# Nanobody design against steroid Delta-isomerase

The target was a steroid Delta-isomerase from Gammaproteobacteria. Its site combined helices, strands and loops, with many hydrophobic side chains alongside polar and acidic ones.

Target sequence: MGNARLALEASRLSGQYVEQGNKAAWLDLFADDACVQDPVGVSPLDPEGCGHTGKSAIANFWDTVIAAGDIDFTIVSSHPAGDECANVVKMVNTLAGGITMQLDMVVVYRANDLGKIVSLKAYWDFEAVQQQLS

Starting nanobody (VHH, 117 residues): QVQLVESGGGLVQAGDSLRLSCAASGRTLFITEMGWFRQAPGKERERVASIKLYTGRTDYADSVKGRFTISRDNAKRTLYLQMNTLKPEDTAVYYCAALHVDDRRYWGQGTQVTVSS

Predicted starting complex, target first:
Amino acid sequence: MGNARLALEASRLSGQYVEQGNKAAWLDLFADDACVQDPVGVSPLDPEGCGHTGKSAIANFWDTVIAAGDIDFTIVSSHPAGDECANVVKMVNTLAGGITMQLDMVVVYRANDLGKIVSLKAYWDFEAVQQQLS
Amino acid sequence: QVQLVESGGGLVQAGDSLRLSCAASGRTLFITEMGWFRQAPGKERERVASIKLYTGRTDYADSVKGRFTISRDNAKRTLYLQMNTLKPEDTAVYYCAALHVDDRRYWGQGTQVTVSS
């Protein structure tokens, strides 16, 4: 039951593949029915607040959000417990024209017995980020 | 900050098909919706079809339902409009549009579609 170490490893790989722009390797980290909430809750990126469920929706999130800029993804600390790992993350995203966007967030990953991510929850404030870009 | 470039317009006969393409580039983060609009001479610009980027949900004007299909290629940042069973009434300049989360709208320069009887 203690999949915390699997979640920790998956979380580290997730950050690496995001920085590398490696979509295929990143998608392979997820279970077929995984759910990504990024940000958690109702937002313009997730109007119903239900998350991006399944590989097709998660791939779309990569293409529309992750791939839209050049991401520097720094794990400040990792807190594995149960079948999860909560990471404190500092993210800097460089967009076209050299405009930068910064997020300080918590990302919680839950892994199954095969070490695949079944849930990813990123805790950040959409309005705060939007204000940076306005 | 977002550039939209349409292609695929032309002159066709009633009943023919055309496929329009719209390539998006630049700062595309937080574009929430894309779509196709058209404007016939002397008429107001009207929405033809739209797609919500983060959910994939589509919507169509009644006049084109069942004949037109909007789609996108996630990796190429390209929006498509497949137009089947074209009618003279579909003659217009077709514009690609993108809506940003801050309510800014971006427009392409348009591509002419002409359907002869």
């Amino acid at each position: 039951m203690g999949n915390a170490r699997l979640a920790l490893e998956a979380s580290r790989l997730s950050g690496q593949y995001v920085e590398q722009g490696n979509k295929a390797a990143w998608l392979d980290l997820f279970a077929d029915d995984a759910c990504v909430q990024d940000p958690v809750g109702v937002s313009p990126l997730d109007p119903e607040g239900c998350g991006h469920t399944g590989k097709s929706a998660i791939a779309n999130f990569w293409d529309t959000v992750i791939a839209a800029g050049d991401i520097d993804f720094t794990i400040v600390s990792s807190h594995p417990a149960g079948d999860e790992c909560a990471n404190v993350v500092k993210m800097v995203n460089t967009l076209a024209g050299g405009i930068t966007m910064q997020l300080d967030m918590v990302v919680v990953y839950r892994a199954n017995d095969l070490g695949k991510i079944v849930s990813l929850k990123a805790y950040w404030d959409f309005e705060a980020v939007q204000q940076q870009l306005s | 900050q977002v550039q939209l470039v349409e292609s695929g317009g032309g002159l066709v006969q009633a009943g023919d098909s055309l496929r329009l393409s719209c390539a998006a580039s630049g700062r595309t983060l937080f574009i929430t919706e894309m779509g196709w609009f058209r404007q016939a001479p002397g008429k107001e610009r009207e929405r033809v079809a739209s797609i919500k980027l983060y959910t994939g949900r589509t919507d169509y004007a009644d006049s084109v339902k069942g004949r037109f299909t909007i789609s996108r290629d996630n990796a190429k940042r390209t929006l498509y409009l497949q137009m089947n069973t074209l009618k003279p009434e579909d003659t217009a300049v077709y514009y690609c549009a993108a809506l940003h989360v801050d309510d800014r709208r971006y427009w392409g320069q348009g591509t002419q579609v002409t359907v002869s009887s």

All structures and binding outcomes were computed rather than measured. Numbering is sequential along each chain and follows no antibody scheme. Each variant was made from, and compared with, the best design so far, called the template.

## CDR1, CDR3 and the hydrophobic surface

After Phe30→Gly + Thr32→Ile + His100→Tyr, predicted affinity fell far below that of the template, the starting design. Binder Phe30 had nestled among target Leu45, Met101, Phe126, Val129 and Leu133, whereas binder Thr32 only grazed target Pro44 and binder His100 made no lasting contact. The variant could not be placed reliably on the target. Glycine has no side chain to fill the space left by the ring, making it the likeliest cause, though the edits were not separated.

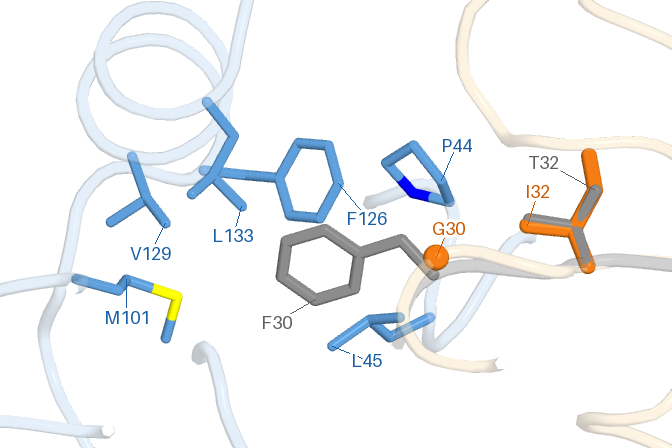
Phe30→Gly + Thr32→Ile overlaid on the template's pose near target Pro44, Leu45 and Phe126, with old side chains gray, new ones orange and target residues blue. Throughout, dashed lines are the polar contacts of just the one model drawn; the description keeps to bonds found in a majority of the models.

In silico, the affinity of the Leu29→Phe + Asp102→Glu variant declined steeply. Binder Leu29 had fitted against target Val65, Ala68, Leu95 and Met101, while binder Asp102 just reached target Gln130. No dependable binding mode emerged. Phenylalanine is also hydrophobic, but its broad, rigid ring may not fit a space suited to leucine.

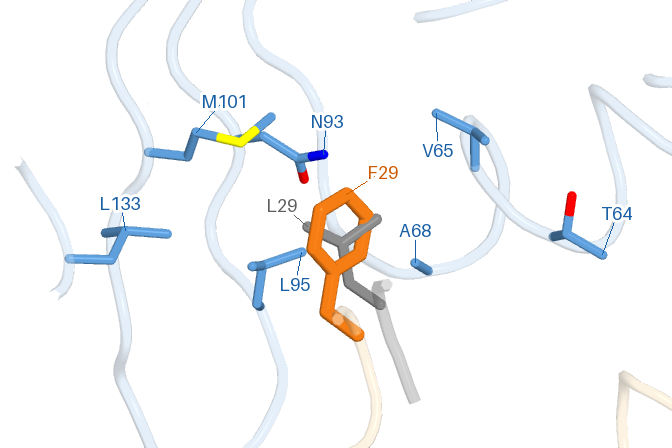
Leu29→Phe among target Val65, Ala68, Leu95 and Met101.

The binder bearing Thr28→Tyr + Val101→Leu was predicted to underperform the template by a wide margin. Binder Thr28 had brushed target Ala68, and binder Val101 in CDR3 had rested on target Pro44, Phe126 and Gln130. Both edits added bulk, so crowding was plausible, but the modelled complex was too uncertain to show it.

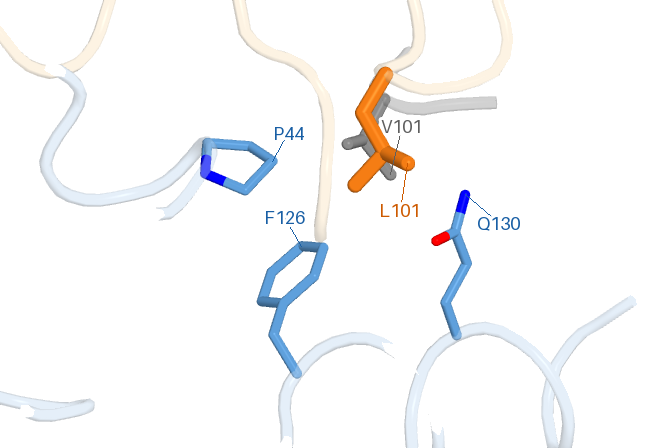
Val101→Leu beside target Pro44, Phe126 and Gln130.

## The three CDRs across the site

The binder was changed by Gly26→Trp + Thr55→Met, and what followed was a severe impairment of modelled binding. Binder Gly26 in CDR1 had made glancing contact with target Ala96, and binder Thr55 in CDR2 had leaned on target Pro47. The variant had no clear placement. Tryptophan may have restricted a backbone that needed glycine's flexibility, or either larger side chain may have lacked room.

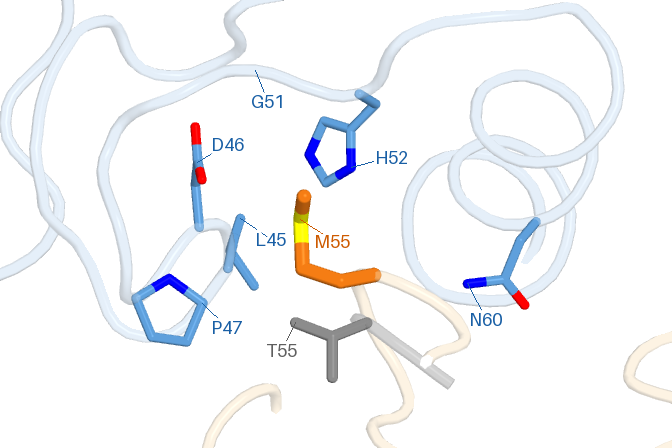
Thr55→Met near target Leu45, Pro47 and Asn60.

As a result of Leu29→Phe + Leu53→Asn + Tyr54→Glu, predicted affinity dropped sharply. Binder Tyr54 had covered target Leu45, Thr64 and Val65, and binder Leu53 had formed a backbone hydrogen bond to target Asn60. The new contacts were unresolved. Burying glutamate against a largely nonpolar patch is usually costly, but phenylalanine at binder position 29, now present in another large loss, was also suspect.

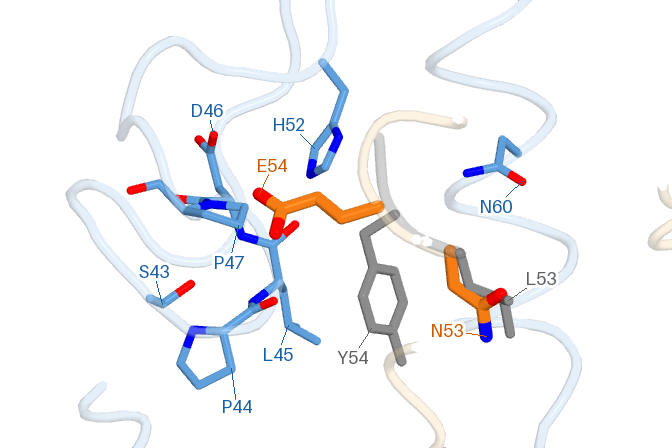
Leu53→Asn + Tyr54→Glu overlaid on the template's pose near target Leu45, Pro47 and Asn60.

The prediction was that Phe30→Ile + Thr55→Ile greatly weakened binding. The edits replaced the binder's ring in the cluster around target Phe126 and its threonine on target Pro47, leaving no convincing complex. Hydrophobicity alone may be insufficient at binder position 30, since isoleucine is smaller and branches close to the backbone, though the CDR2 edit could have contributed.

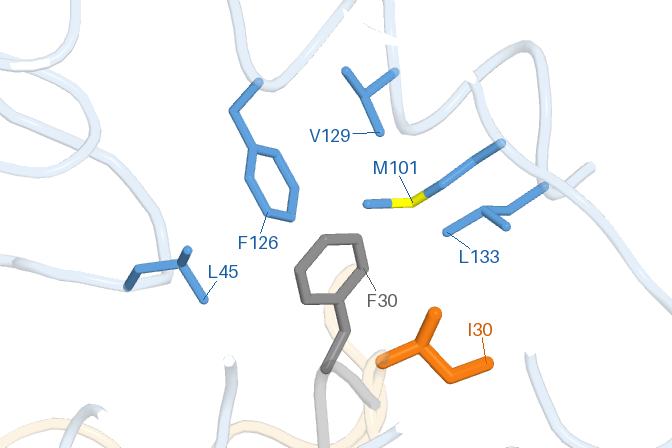
Phe30→Ile among target Leu45, Met101, Phe126, Val129 and Leu133.

Following Arg27→Leu + Val101→Leu, computed affinity decreased greatly relative to the template. Binder Arg27 had lain against target Leu95 and Ile99, probably using the long aliphatic part of its side chain. The variant's orientation was uncertain. Leucine may have lacked arginine's reach, or proved too long for valine's place beside target Phe126.

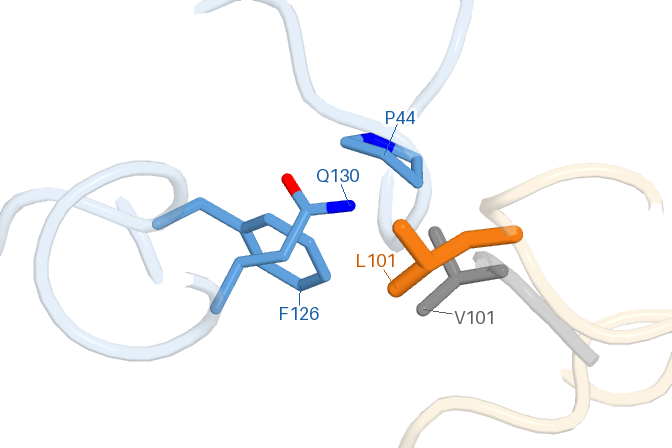
Val101→Leu with target Pro44, Phe126 and Gln130.

## CDR2 and the surface from target Pro44 to Asn60

In silico, the Leu53→Ser + Arg57→His + Arg104→Trp variant's affinity fell far short of the template's. Neither binder arginine had engaged the target consistently, and serine could in principle have kept the backbone bond from binder position 53 to target Asn60. The old contacts did not explain the loss, and no trustworthy new ones were available.

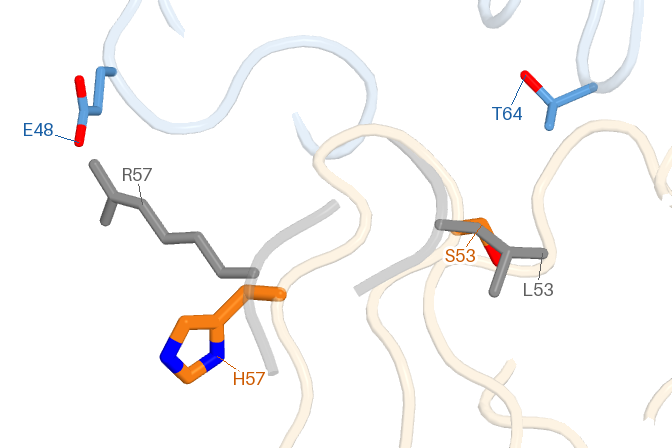
Leu53→Ser + Arg57→His with target Glu48 and Thr64.

The binder bearing Thr32→Ile + Thr55→Asn + Gly56→Leu outperformed the template in predicted binding. Binder Leu56 settled against target Asn60, where glycine had made no persistent contact. Binder Asn55 gave up threonine's contact with target Pro47, and binder Ile32, like its predecessor, only skimmed target Pro44. The added leucine surface was a plausible source of the gain, although no variant isolated it. All three edits were carried into the new template.

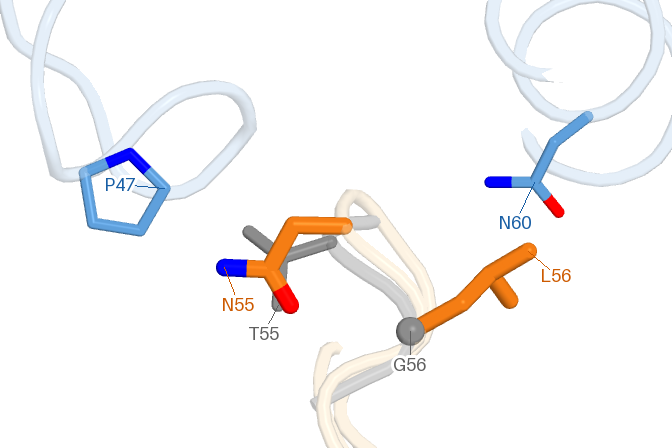
Thr55→Asn + Gly56→Leu beside target Pro47 and Asn60.

Changing the binder by Lys52→Tyr + Arg57→Lys had about no net effect on modelled binding. Neither old side chain had held a steady contact. Binder Tyr52 now hydrogen-bonded to the backbone of target Pro44 and lay against target Pro47, and binder Lys57 formed a salt bridge with target Glu48. However, the binder's framework Arg72 lost its hydrogen bond to target Asn60, which may have offset these additions. The template was kept unchanged.

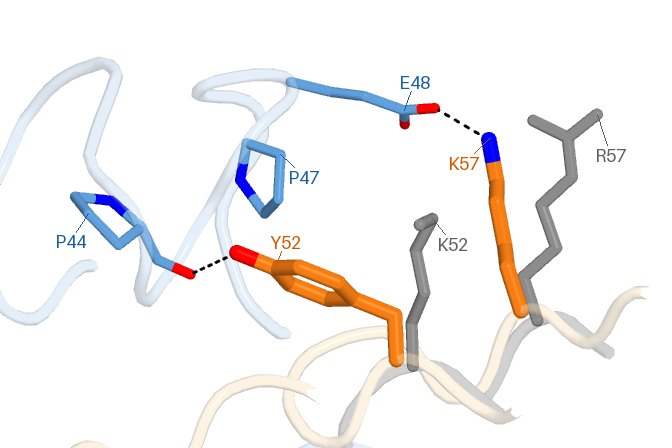
Lys52→Tyr + Arg57→Lys beside target Pro44, Pro47 and Glu48.

As a result of Lys52→Tyr + Leu53→Asn, predicted affinity increased. Binder Tyr52 again bonded to the target Pro44 backbone and met target Pro47, a good partner for an aromatic ring, while binder Asn53 retained the backbone bond to target Asn60. Elsewhere, binder Arg27 gained a hydrogen bond to the backbone of target Ala96, and binder Asn74 gained bonds to target Asn60 and Asp63. This time the bond from binder Arg72 survived. Since the same tyrosine had brought no net gain when paired with Arg57→Lys, the benefit probably depended on the combination. Both edits entered the template.

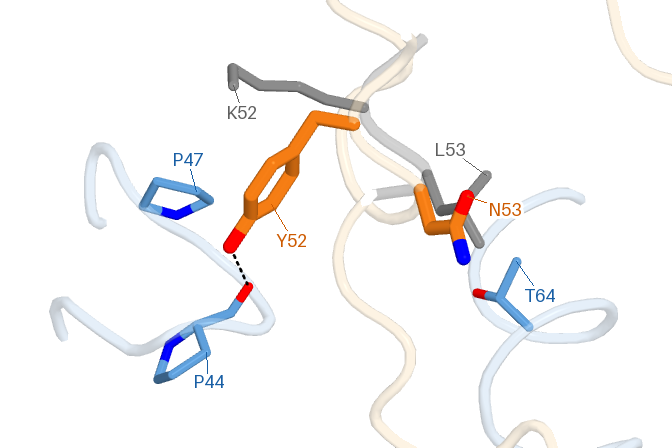
Lys52→Tyr + Leu53→Asn with target Pro44, Pro47 and Thr64.

## The helix carrying target Phe126

The calculations suggested that Phe30→Leu + Leu56→Ile + Asp102→His weakened binding drastically. In this template, binder Phe30 touched target Leu45, Phe126, Val129 and Leu133, binder Leu56 rested on target Asn60, and binder Asp102 scarcely met target Gln130. The variant found no well-defined position. Losing the ring was again a likely cause, though altered branching at binder position 56 might also have mattered.

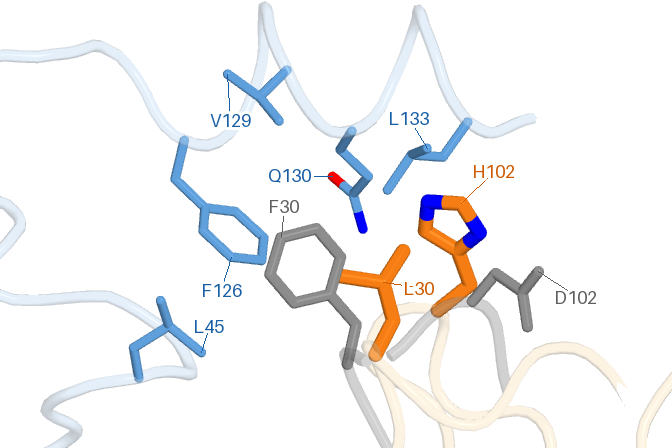
Phe30→Leu + Asp102→His near target Leu45, Phe126, Val129, Gln130 and Leu133.

Computed affinity following Arg57→Thr + Val101→Phe + Asp102→Asn decreased relative to the template. Binder Arg57 by now formed a salt bridge with target Glu48, which short, neutral threonine could not replace. Binder Phe101 kept valine's target partners, Pro44, Phe126 and Gln130, and binder Asn102 lost a marginal contact with target Gln130. The missing charge pair offered the simplest explanation, but a poorer fit of the larger ring remained possible.

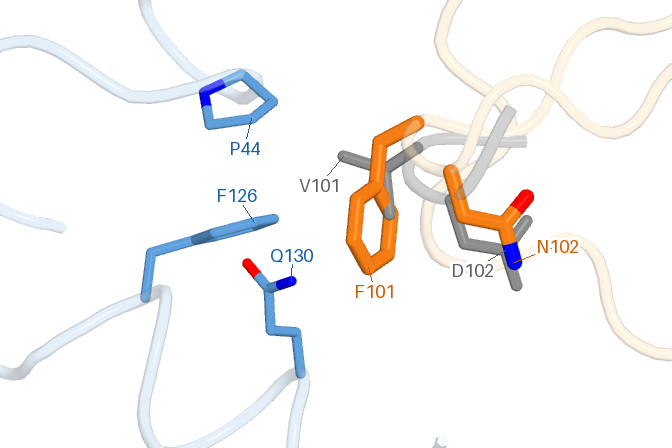
Val101→Phe + Asp102→Asn beside target Pro44, Phe126 and Gln130.

In silico, the affinity of the Phe30→His + Ile32→Leu variant declined heavily. Binder Ile32 had hardly touched target Pro44, so suspicion fell mainly on binder position 30. Histidine preserves a ring, but a smaller and more polar one, probably ill suited to target Leu45, Phe126, Val129 and Leu133. The predicted geometry was too doubtful to confirm this.

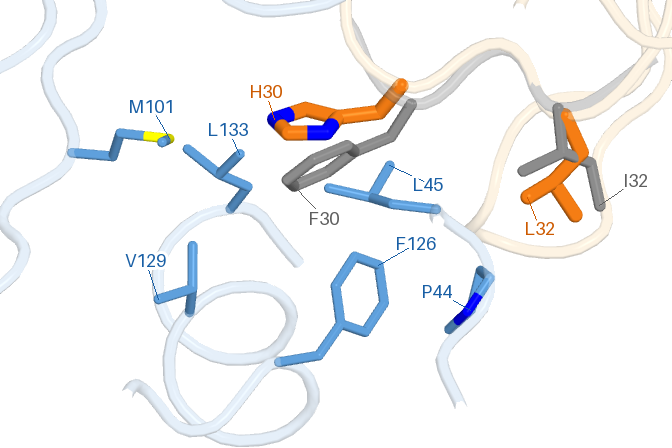
Phe30→His + Ile32→Leu overlaid on the template's pose near target Pro44, Leu45 and Phe126.

## The CDR2 tyrosines

The binder bearing Gly26→Ser + Tyr54→Arg was predicted to perform far worse than the template. Binder Gly26 had sat at the fringe by target Ala96, and binder Tyr54 against target Leu45, Thor64 and Val65. No reliable arrangement was found. Variants with either charge at binder position 54 had now fared badly, suggesting a preference for a neutral ring, although both carried other edits.

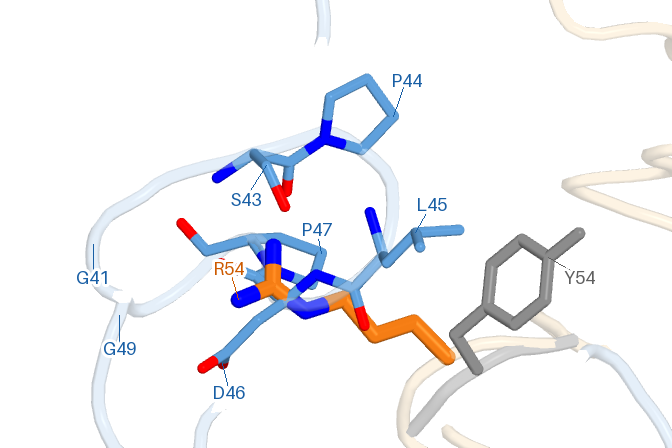
Tyr54→Arg overlaid on the template's pose near target Pro44, Leu45, Asp46 and Pro47.

The binder was changed by Gly26→Ser + Tyr52→Ile + Asn53→Asp, and a large impairment of predicted binding followed. Isoleucine lacked the hydroxyl and ring that binder Tyr52 had offered to target Pro44 and Pro47. Aspartate added a charge where the binder's backbone had bonded to target Asn60, perhaps unfavorably at a site with acidic residues. With the complex unresolved and binder Gly26 replaced again, no single edit could be blamed.

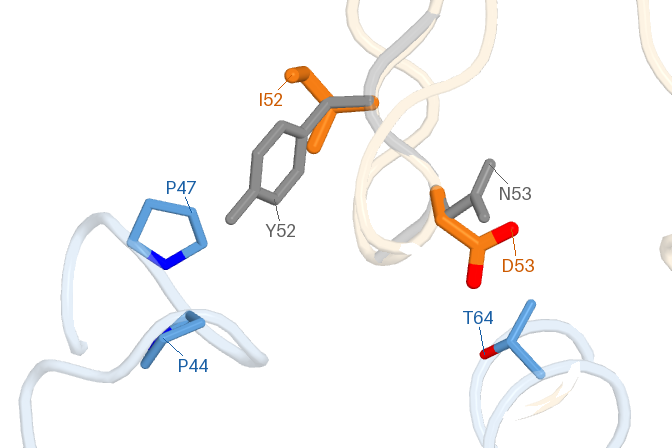
Tyr52→Ile + Asn53→Asp overlaid on the template's pose near target Pro44, Pro47 and Thor64.

## The whole interface

The best design carried Thr32→Ile + Lys52→Tyr + Leu53→Asn + Thr55→Asn + Gly56→Leu. Its predicted binding was far better than that of the starting design, and its interface was modelled with confidence.

Final sequence: QVQLVESGGGLVQAGDSLRLSCAASGRTLFIIEMGWFRQAPGKERERVASIYNYNLRTDYADSVKGRFTISRDNAKRTLYLQMNTLKPEDTAVYYCAALHVDDRRYWGQGTQVTVSS

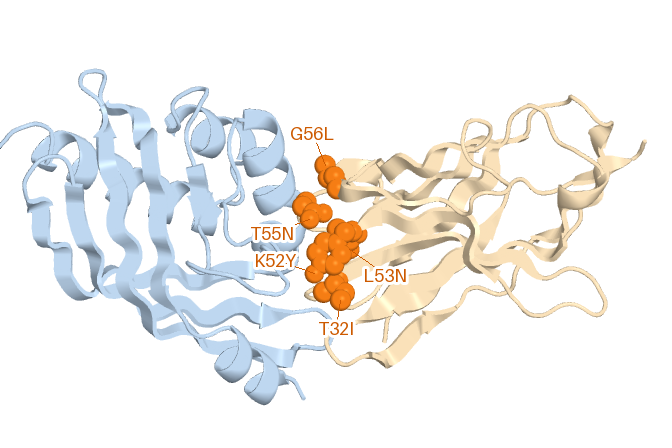
The final complex, with the target pale blue, the binder pale orange and side chains that differ from the start as orange spheres.

The predictions favored keeping the binder's hydrophobic contacts intact: Phe30 against target Leu45, Phe126, Val129 and Leu133; Leu29 against target Val65, Ala68, Leu95 and Met101; a long Arg27 across target Leu95 and Ile99; and a compact Val101 by target Pro44 and Phe126.

In CDR2 they favored Tyr52 at target Pro44 and Pro47, binder Tyr54 over target Leu45, Thor64 and Val65, and a positive charge at binder position 57 facing target Glu48. Around target Asn60, the preferred binder combined packing from Leu56 with hydrogen bonds from the Asn53 backbone and from framework Arg72 and Asn74.

Because edits always came in groups, what to avoid at any one position remained an inference. The predictions disfavored binders with a smaller or more polar residue at 30, extra bulk at 29 or 101, a charge at 54, or a replacement for Gly26.